# Minibinder variants against a tetratricopeptide repeat protein

The target is a tetratricopeptide repeat protein from Nocardioidaceae.

Target sequence: MTIWMKPTLTEESIAAMEPLDAFRYAEELLDSRFPREAVRVLSPLAELEPNNAAVWELLGRAHFAAAHLGPAEDAFRTLTSLEPTNAWAHTALGLALDRQSRHREGAVHHRLAAAMGASDRDGTRVALVDRPGT

Starting binder sequence: SSRRRRLLEALLRIARRSRGDLEEILEEAQKVMMASDDDDESEIAVAFLRAARQGQAEEFAEEELRRVA

Folding the sequences together gives this model.
């Protein structure tokens, strides 16, 4: 179901969710343009499942969409630690660094992404593409 | 050039010390790339990491060093 109105979330309702349900709900929140609400669902999930790369990816995407660039960088660094050869993760980290005007650091991660198979024409490079124009 | 040779020597040392461990190679090569802002060095570093994915990091660095000589 598409979420078209900003939901009201309580800490109790978030804590009551099974991890898979919380993850799927956060995906829906992010797809429906509620990134701050997605962060509220994902932050405790990342603590519960700290080795779950998919959770860190989605948390980083949610922070990035909310313009929380420091937290997005932190999530993407965790993702690259869990999956060092993940080209998408290095691209995402590079983009978060670029948006903070840390272009030299960002360039290192763009090079790592390129070495791992990323390209500028790869549509998957940018679950983050909507960030500048939305 | 001498910068290209020095980079390839550093990458070769990384490949030999890491004994094919891709995660260690990625970590150490990242430090080397942070010290460089030259386009030629960037291209060499990317090519080295591609070779490392194929288990050929040492062979790549050795071959490239022969071409510089």
């Amino acid at each position: 179901m598409t979420i078209w109105m900003k939901p009201t979330l309580t800490e109790e309702s978030i804590a009551a969710m099974e991890p898979l349900d919380a993850f799927r709900y956060a995906e829906e929140l992010l797809d429906s343009r509620f990134p701050r609400e997605a962060v509220r669902v994902l932050s405790p999930l990342a603590e519960l499942e700290p080795n779950n790369a998919a959770v860190w990816e989605l948390l980083g995407r949610a922070h990035f969409a909310a313009a929380h660039l420091g937290p997005a960088e932190d999530a993407f660094r965790t993702l690259t630690s869990l999956e060092p050869t993940n080209a998408w993760a290095h691209t995402a980290l590079g983009l978060a660094l670029d948006r903070q005007s840390r272009h030299r650091e960002g360039a290192v991660h763009h090079r790592l992404a390129a070495a791992m198979g990323a390209s500028d024409r790869d549509g998957t490079r940018v679950a983050l593409v909507d960030r500048p124009g939305t | 050039s001498s910068r290209r040779r020095r980079l390839l020597e550093a990458l070769l040392r990384i490949a030999r010390r890491s004994r094919g461990d891709l995660e260690e190679i990625l970590e150490e090569a990242q430090k080397v790339m942070m010290a460089s802002d030259d386009d030629d060095e960037s291209e060499i570093a990317v090519a080295f990491l591609r070779a490392a994915r194929q288990g050929q990091a040492e062979e790549f660095a050795e071959e490239e060093l022969r071409r510089v000589a």

All structures and binding outcomes here are predictions from a modelled interface, not measurements.

## 1. Arginine 50 to lysine

The starting binder has no reliable placement on the target, so Arg50, in its third helix, has no assignable contacts. What happens if it becomes lysine?

The edit is predicted to be neutral and is not kept. Lys50 rests against the target's Ala115, but exchanging one long, positive side chain for another probably changes little.

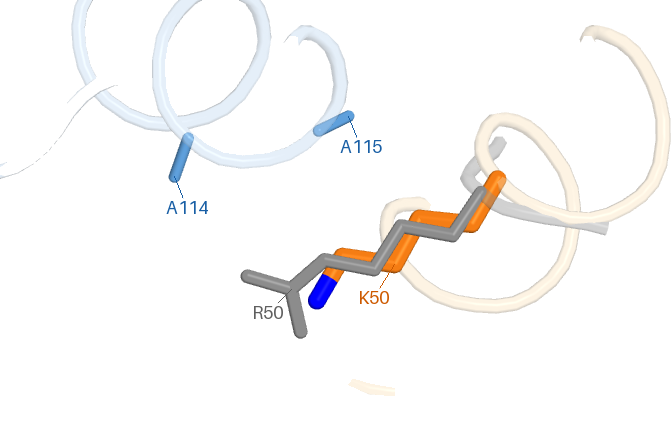
Arginine 50 to lysine, with the old side chain in gray, the new one in orange and the target's Ala114 and Ala115 in blue. Only one of the repeated predictions is pictured each time, with dashes for its possible hydrogen bonds; only those that persist from model to model count as bonds in the text.

## 2. Leucine 49 to isoleucine

The binder's neighboring Leu49 likewise has no defined partner. How does its isomer, isoleucine, compare?

This candidate scores below the starting design, so leucine stays. Its placement is also uncertain, and contacts cannot explain the result. Isoleucine branches close to the backbone, which may suit the helix less well.

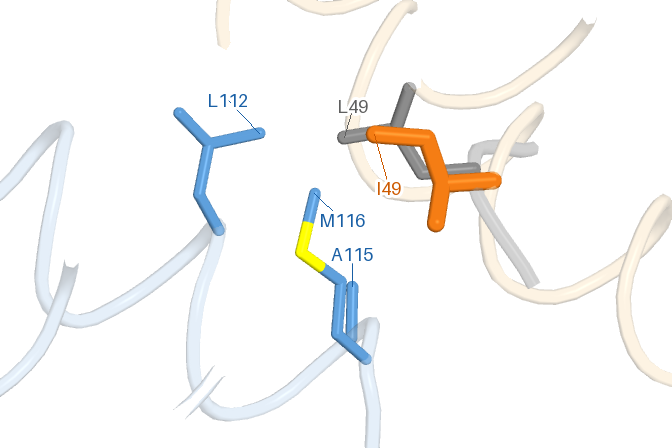
Leucine 49 to isoleucine, with the target's Leu112, Ala115 and Met116.

## 3. Glutamine 30 to alanine

Gln30 lies in the second helix of the starting binder, its contacts unresolved. What does trimming it to alanine do?

Computed binding goes down, and the edit is dropped. Alanine generally favors helices, but with neither version settling clearly on the target, there is no structural explanation.

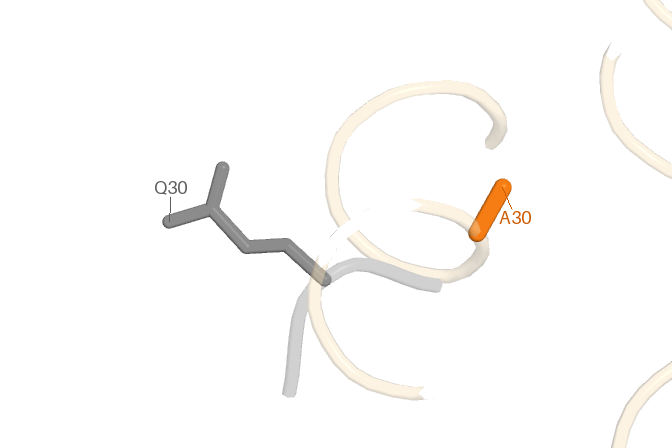
Glutamine 30 to alanine, with the old binder laid onto the new pose and no target residue close enough to draw.

## 4. Glutamate 27 to leucine

Glu27, also in the binder's second helix, has no identifiable partner either. What follows from replacing its charged side chain with hydrophobic leucine?

The candidate is predicted to bind more tightly and becomes the best design so far. The binder now has a defined placement, although Leu27 makes no consistent contact with the target. Removing a charge may help this face of the helix approach a nonpolar surface.

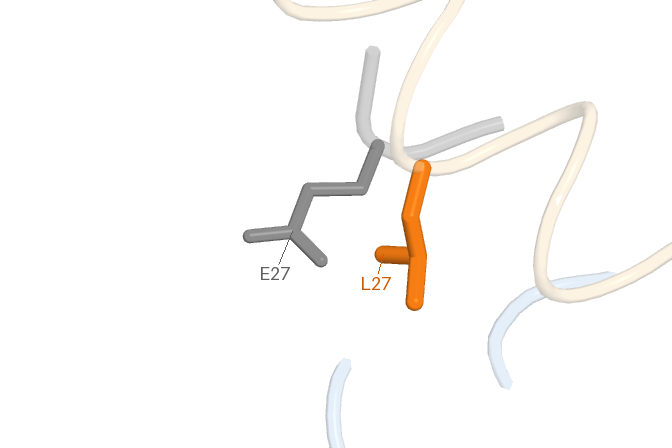
Glutamate 27 to leucine, with no target residue near enough to be shown.

## 5. Methionine 33 to tryptophan

Met33, in the binder's second helix, nestles against the target's Val108, Arg111 and Leu112. How does tryptophan fare in its place?

It gives a far poorer predicted binder, and methionine stays. The complex no longer has a dependable arrangement. The rigid indole ring probably cannot fit where a slender, flexible methionine does.

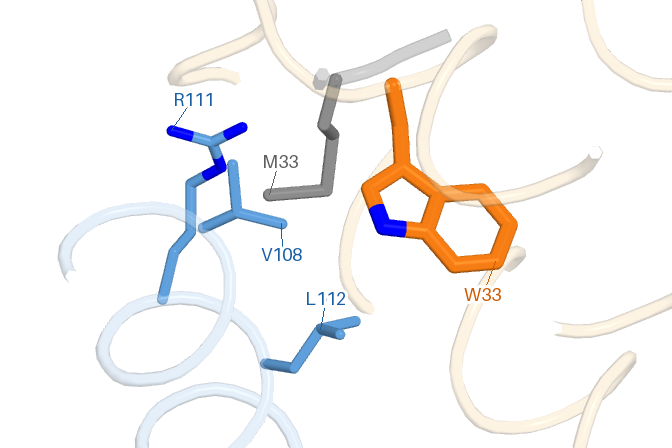
Methionine 33 to tryptophan, with the target's Val108, Arg111 and Leu112.

## 6. Glutamate 23 to asparagine and arginine 50 to lysine

Glu23, in the binder's second helix, touches the target's Pro84, while the binder's Arg50 lies against the target's Ala115. What if they become asparagine and lysine, respectively?

Together the edits are predicted to be beneficial, and both carry forward. Each new residue keeps its predecessor's partner. Elsewhere, the binder's Leu26 and Met33 lose touch with the target's Thr85 and Arg111, respectively, so contacts do not explain the gain. Lys50 alone is neutral in candidate 1, which hints at a role for Asn23, but that background differs and neither edit can take sole credit.

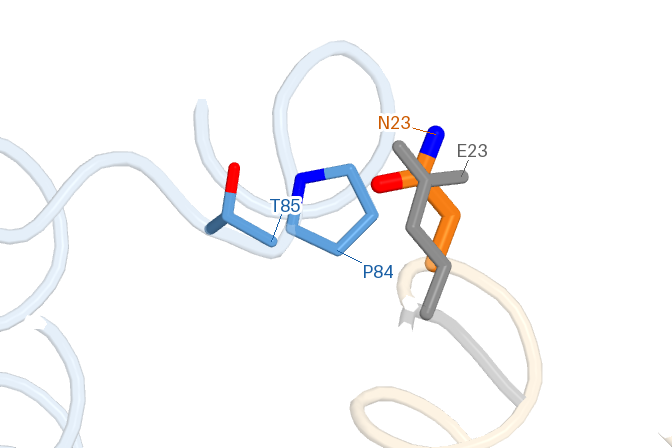
Glutamate 23 to asparagine, with the target's Pro84 and Thr85.

## 7. Leucine 27 to asparagine

In the best design so far, Leu27 sits against the target's Pro84. What is the effect of a polar asparagine here?

Computed binding falls sharply, so leucine is retained. Asn27 has no lasting contact with the target. The binder's Leu26 and Leu49 also part from the target's Met116 and Ala115, respectively, and the binder's Arg53 loses its hydrogen bond to the Ala115 backbone. Since leucine outranks both glutamate and asparagine, a hydrophobic residue here probably helps seat both helices.

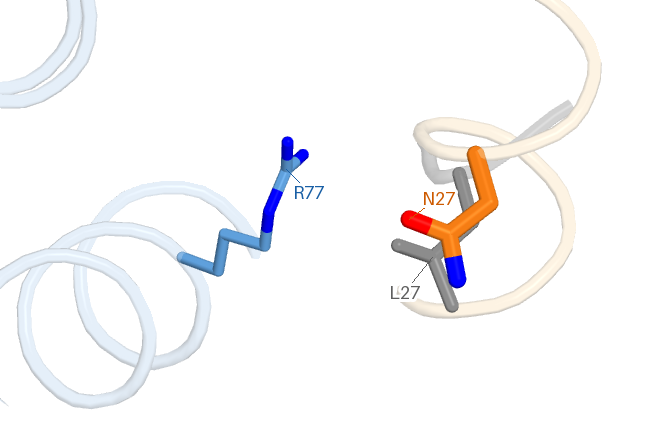
Leucine 27 to asparagine, with the old binder laid onto the new pose and the target's Arg77 drawn.

## 8. Leucine 26 to tyrosine

Leu26, in the binder's second helix, meets the target's Pro84, Leu112 and Met116. How does an aromatic tyrosine compare?

The candidate is predicted to bind more weakly and is set aside. Tyr26 keeps those partners and adds the target's Thr85. Touching more residues need not mean fitting better, and the large ring may crowd this patch.

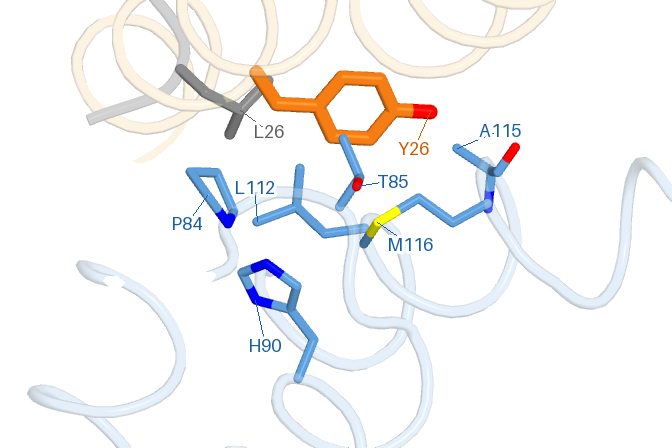
Leucine 26 to tyrosine, with target residues including Pro84, Thr85, Leu112 and Met116.

## 9. Methionine 33 to leucine

The binder's Met33 now contacts the target's Val108 and Leu112. What happens with leucine, a hydrophobic residue of similar size?

The edit is predicted to be strongly deleterious and is discarded. Leu33 reaches the same partners, so the contacts alone do not account for the drop. Taken with the tryptophan result, this suggests that the site depends on methionine's unbranched, adaptable shape.

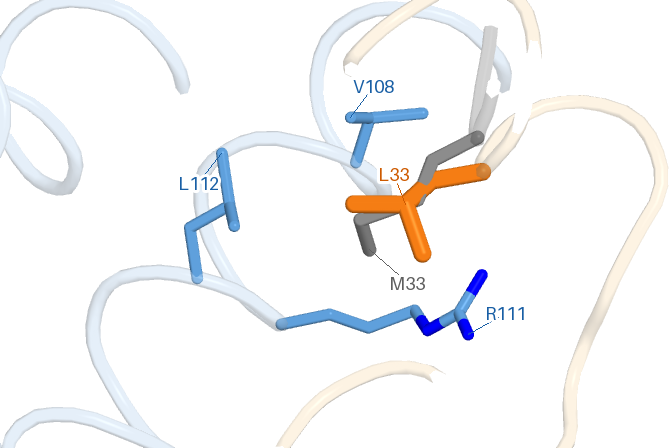
Methionine 33 to leucine, with the target's Val108, Arg111 and Leu112.

## 10. Serine 42 to histidine

Ser42, in the binder's third helix, lies against the target's Arg111 and hydrogen-bonds to it. What does histidine do here?

Computed binding goes up, making this the best design so far. His42 preserves both interactions, while the binder's Gln30 gains contact with the target's His109 and its Met33 returns to the target's Arg111. The larger ring may hold that arginine in a position that lets the surrounding interface close up.

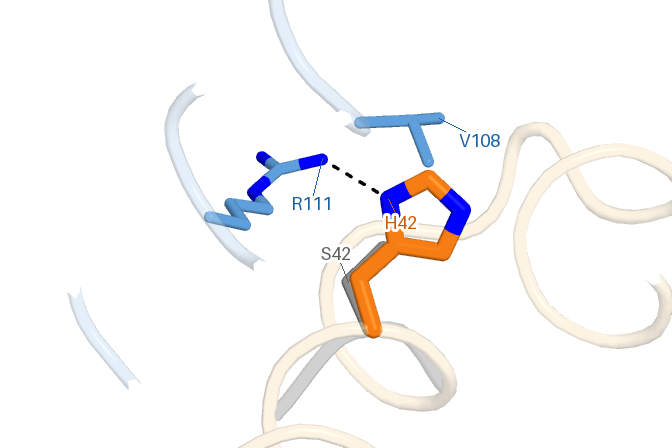
Serine 42 to histidine, with the target's Val108 and Arg111.

## 11. Leucine 26 to valine

The binder's Leu26 now touches the target's Pro84, Thr85, Leu112 and Met116. What comes of shortening it to valine?

This candidate is a better predicted binder, and the edit is kept. Val26 contacts only Pro84 and Met116. With tyrosine below leucine and valine above it, the likely lesson is that a compact side chain lets the helix sit more comfortably against the target.

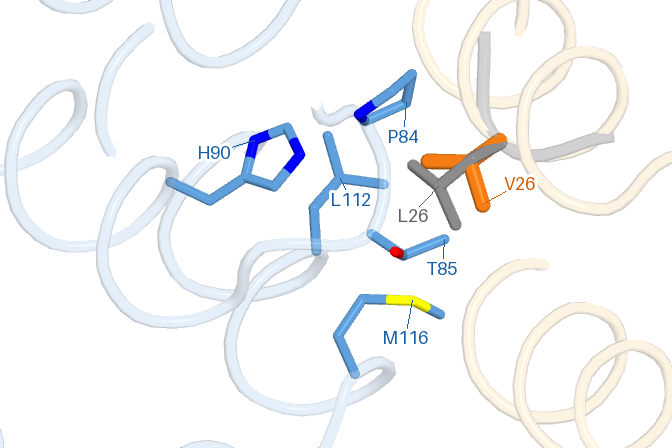
Leucine 26 to valine, with the target's Pro84, Thr85, His90, Leu112 and Met116.

## 12. Aspartate 39 to leucine

Asp39, in the binder's third helix, forms a salt bridge with the target's Arg111. What if uncharged leucine takes its place?

Computed binding stays about the same, and aspartate remains. Leu39 only grazes the arginine. The salt bridge may contribute little overall, as often happens when water competes for both charges.

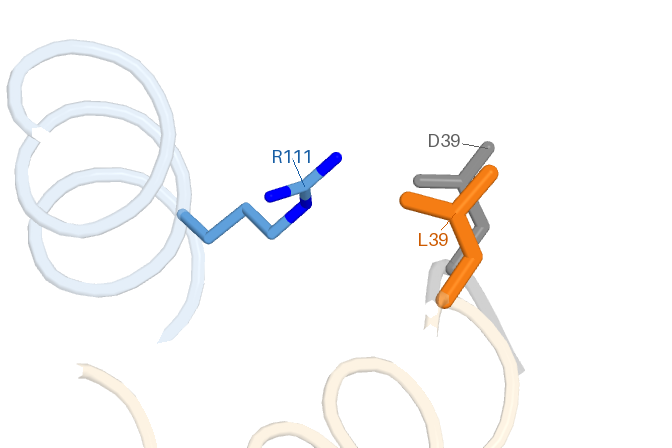
Aspartate 39 to leucine, with the target's Arg111.

## 13. Alanine 35 to lysine

Ala35, in the binder's second helix, has no persistent contact with the target. Does a long, positive lysine change the prediction?

The candidate scores about level with the best design so far and is not adopted. Lys35 finds no regular partner either, probably because this position faces solvent.

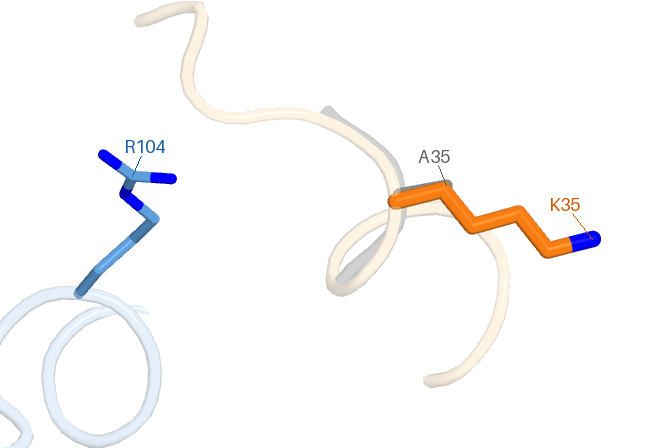
Alanine 35 to lysine, with the target's Arg104.

## 14. Glutamine 30 to serine

The binder's Gln30 now lies across the target's His109 and Leu112. How does a shorter polar residue, serine, perform?

This version is predicted to bind more weakly, so glutamine stays. Ser30 keeps Leu112 but no longer reaches His109, although that loss need not be the cause. Serine's hydroxyl may instead be poorly accommodated beside the nonpolar leucine.

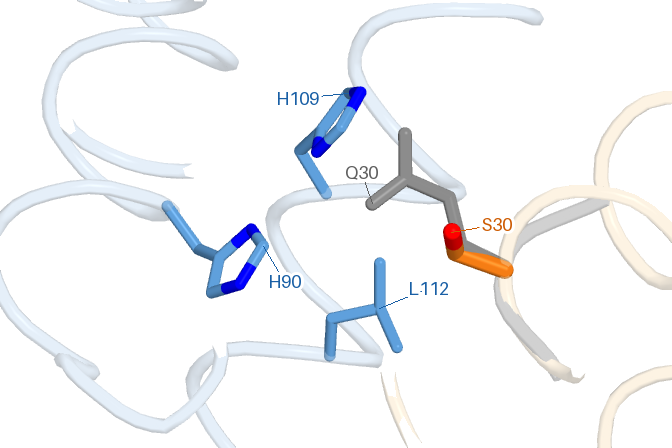
Glutamine 30 to serine, with the target's His90, His109 and Leu112.

## 15. Aspartate 39 to histidine

The binder's Asp39 still pairs its charge with the target's Arg111. What is the result of putting histidine there?

The edit is predicted to be neutral and is not carried forward. His39 makes only glancing contact with the arginine. Two quite different replacements now give up the salt bridge at no clear cost, which suggests that it is dispensable.

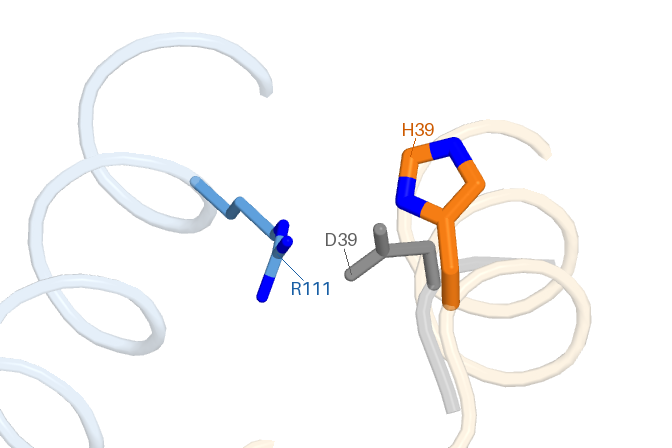
Aspartate 39 to histidine, with the target's Arg111.

## 16. Aspartate 37 to glutamate

Asp37, in the loop between the binder's second and third helices, leans on the target's Arg104. What does lengthening it to glutamate do?

Computed binding is essentially unchanged, and aspartate is retained. Glu37 has the same charge and the same partner, and the loop can probably absorb the extra length.

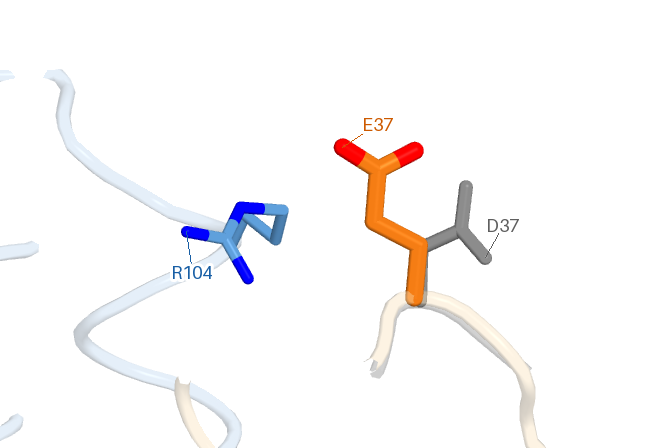
Aspartate 37 to glutamate, with the target's Arg104.

## 17. Glutamine 30 to glycine

The binder's Gln30 still contacts the target's His109 and Leu112. What happens when glycine removes the side chain altogether?

The candidate scores about the same as the best design so far, which stays in place. Gly30 merely brushes the target's Val108 and Leu112, so the His109 contact appears inessential. The contacts do not explain why glycine is tolerated when serine, and alanine in the starting design, score below glutamine.

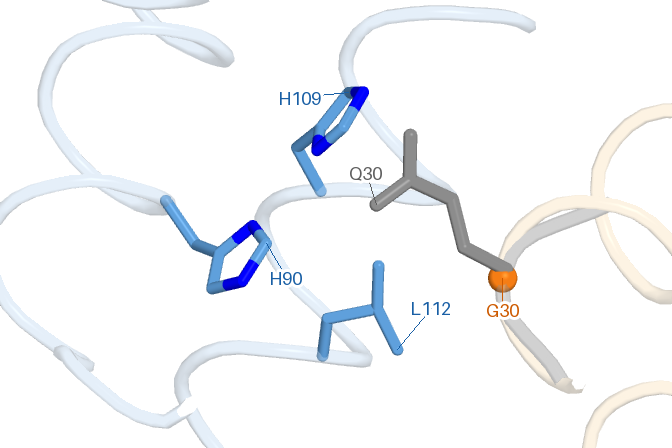
Glutamine 30 to glycine, with the target's His90, His109 and Leu112.

## The best design and what the target favors

Candidate 11 is the best overall, with a confidently modelled interface and far better predicted binding than the start. It carries glutamate 23 to asparagine, leucine 26 to valine, glutamate 27 to leucine, serine 42 to histidine and arginine 50 to lysine.

Final binder sequence: SSRRRRLLEALLRIARRSRGDLNEIVLEAQKVMMASDDDDEHEIAVAFLKAARQGQAEEFAEEELRRVA

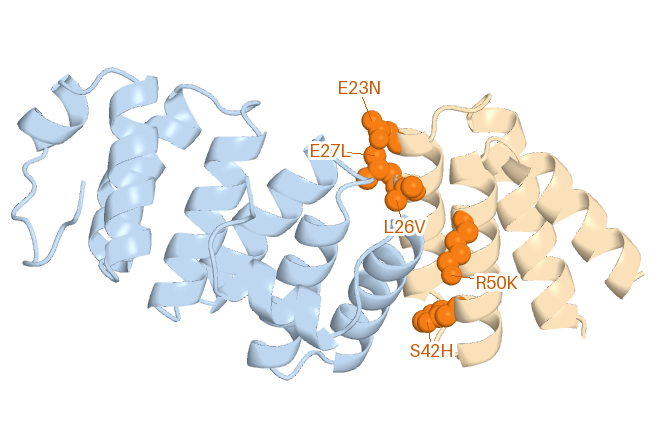
The whole final complex, with the target in pale blue, the binder in pale orange and the side chains that differ from the start as orange spheres.

The predictions favor a binder that covers a largely nonpolar patch with two helices. In the binder's second helix, Leu22, Asn23, Val26 and Leu27 meet the target's loop at Pro84 and Thr85, with Val26 also reaching the target's Met116. Further along, the binder's Gln30, Met33 and Met34 cover the target's helical surface from Glu105 to Leu112. The clearest preferences are for flexible methionine at 33 and hydrophobic leucine at 27, followed by compact valine at 26.

In the binder's third helix, the predictions favor histidine at 42, hydrogen-bonded to the target's Arg111. The binder's Val46, Leu49 and Lys50 surround the target's Ala115, whose backbone accepts a hydrogen bond from the binder's Arg53. Asn23 and Lys50 are favored as a pair, while binder positions 35, 37 and 39 tolerate the replacements tried.

The edits to avoid are tryptophan or leucine at 33, glutamate or asparagine at 27, a bulky ring at 26, serine or alanine at 30 and, judging from the starting design, isoleucine at 49. For this target, the predictions favor well-fitted nonpolar side chains over added bulk or a longer list of contacts.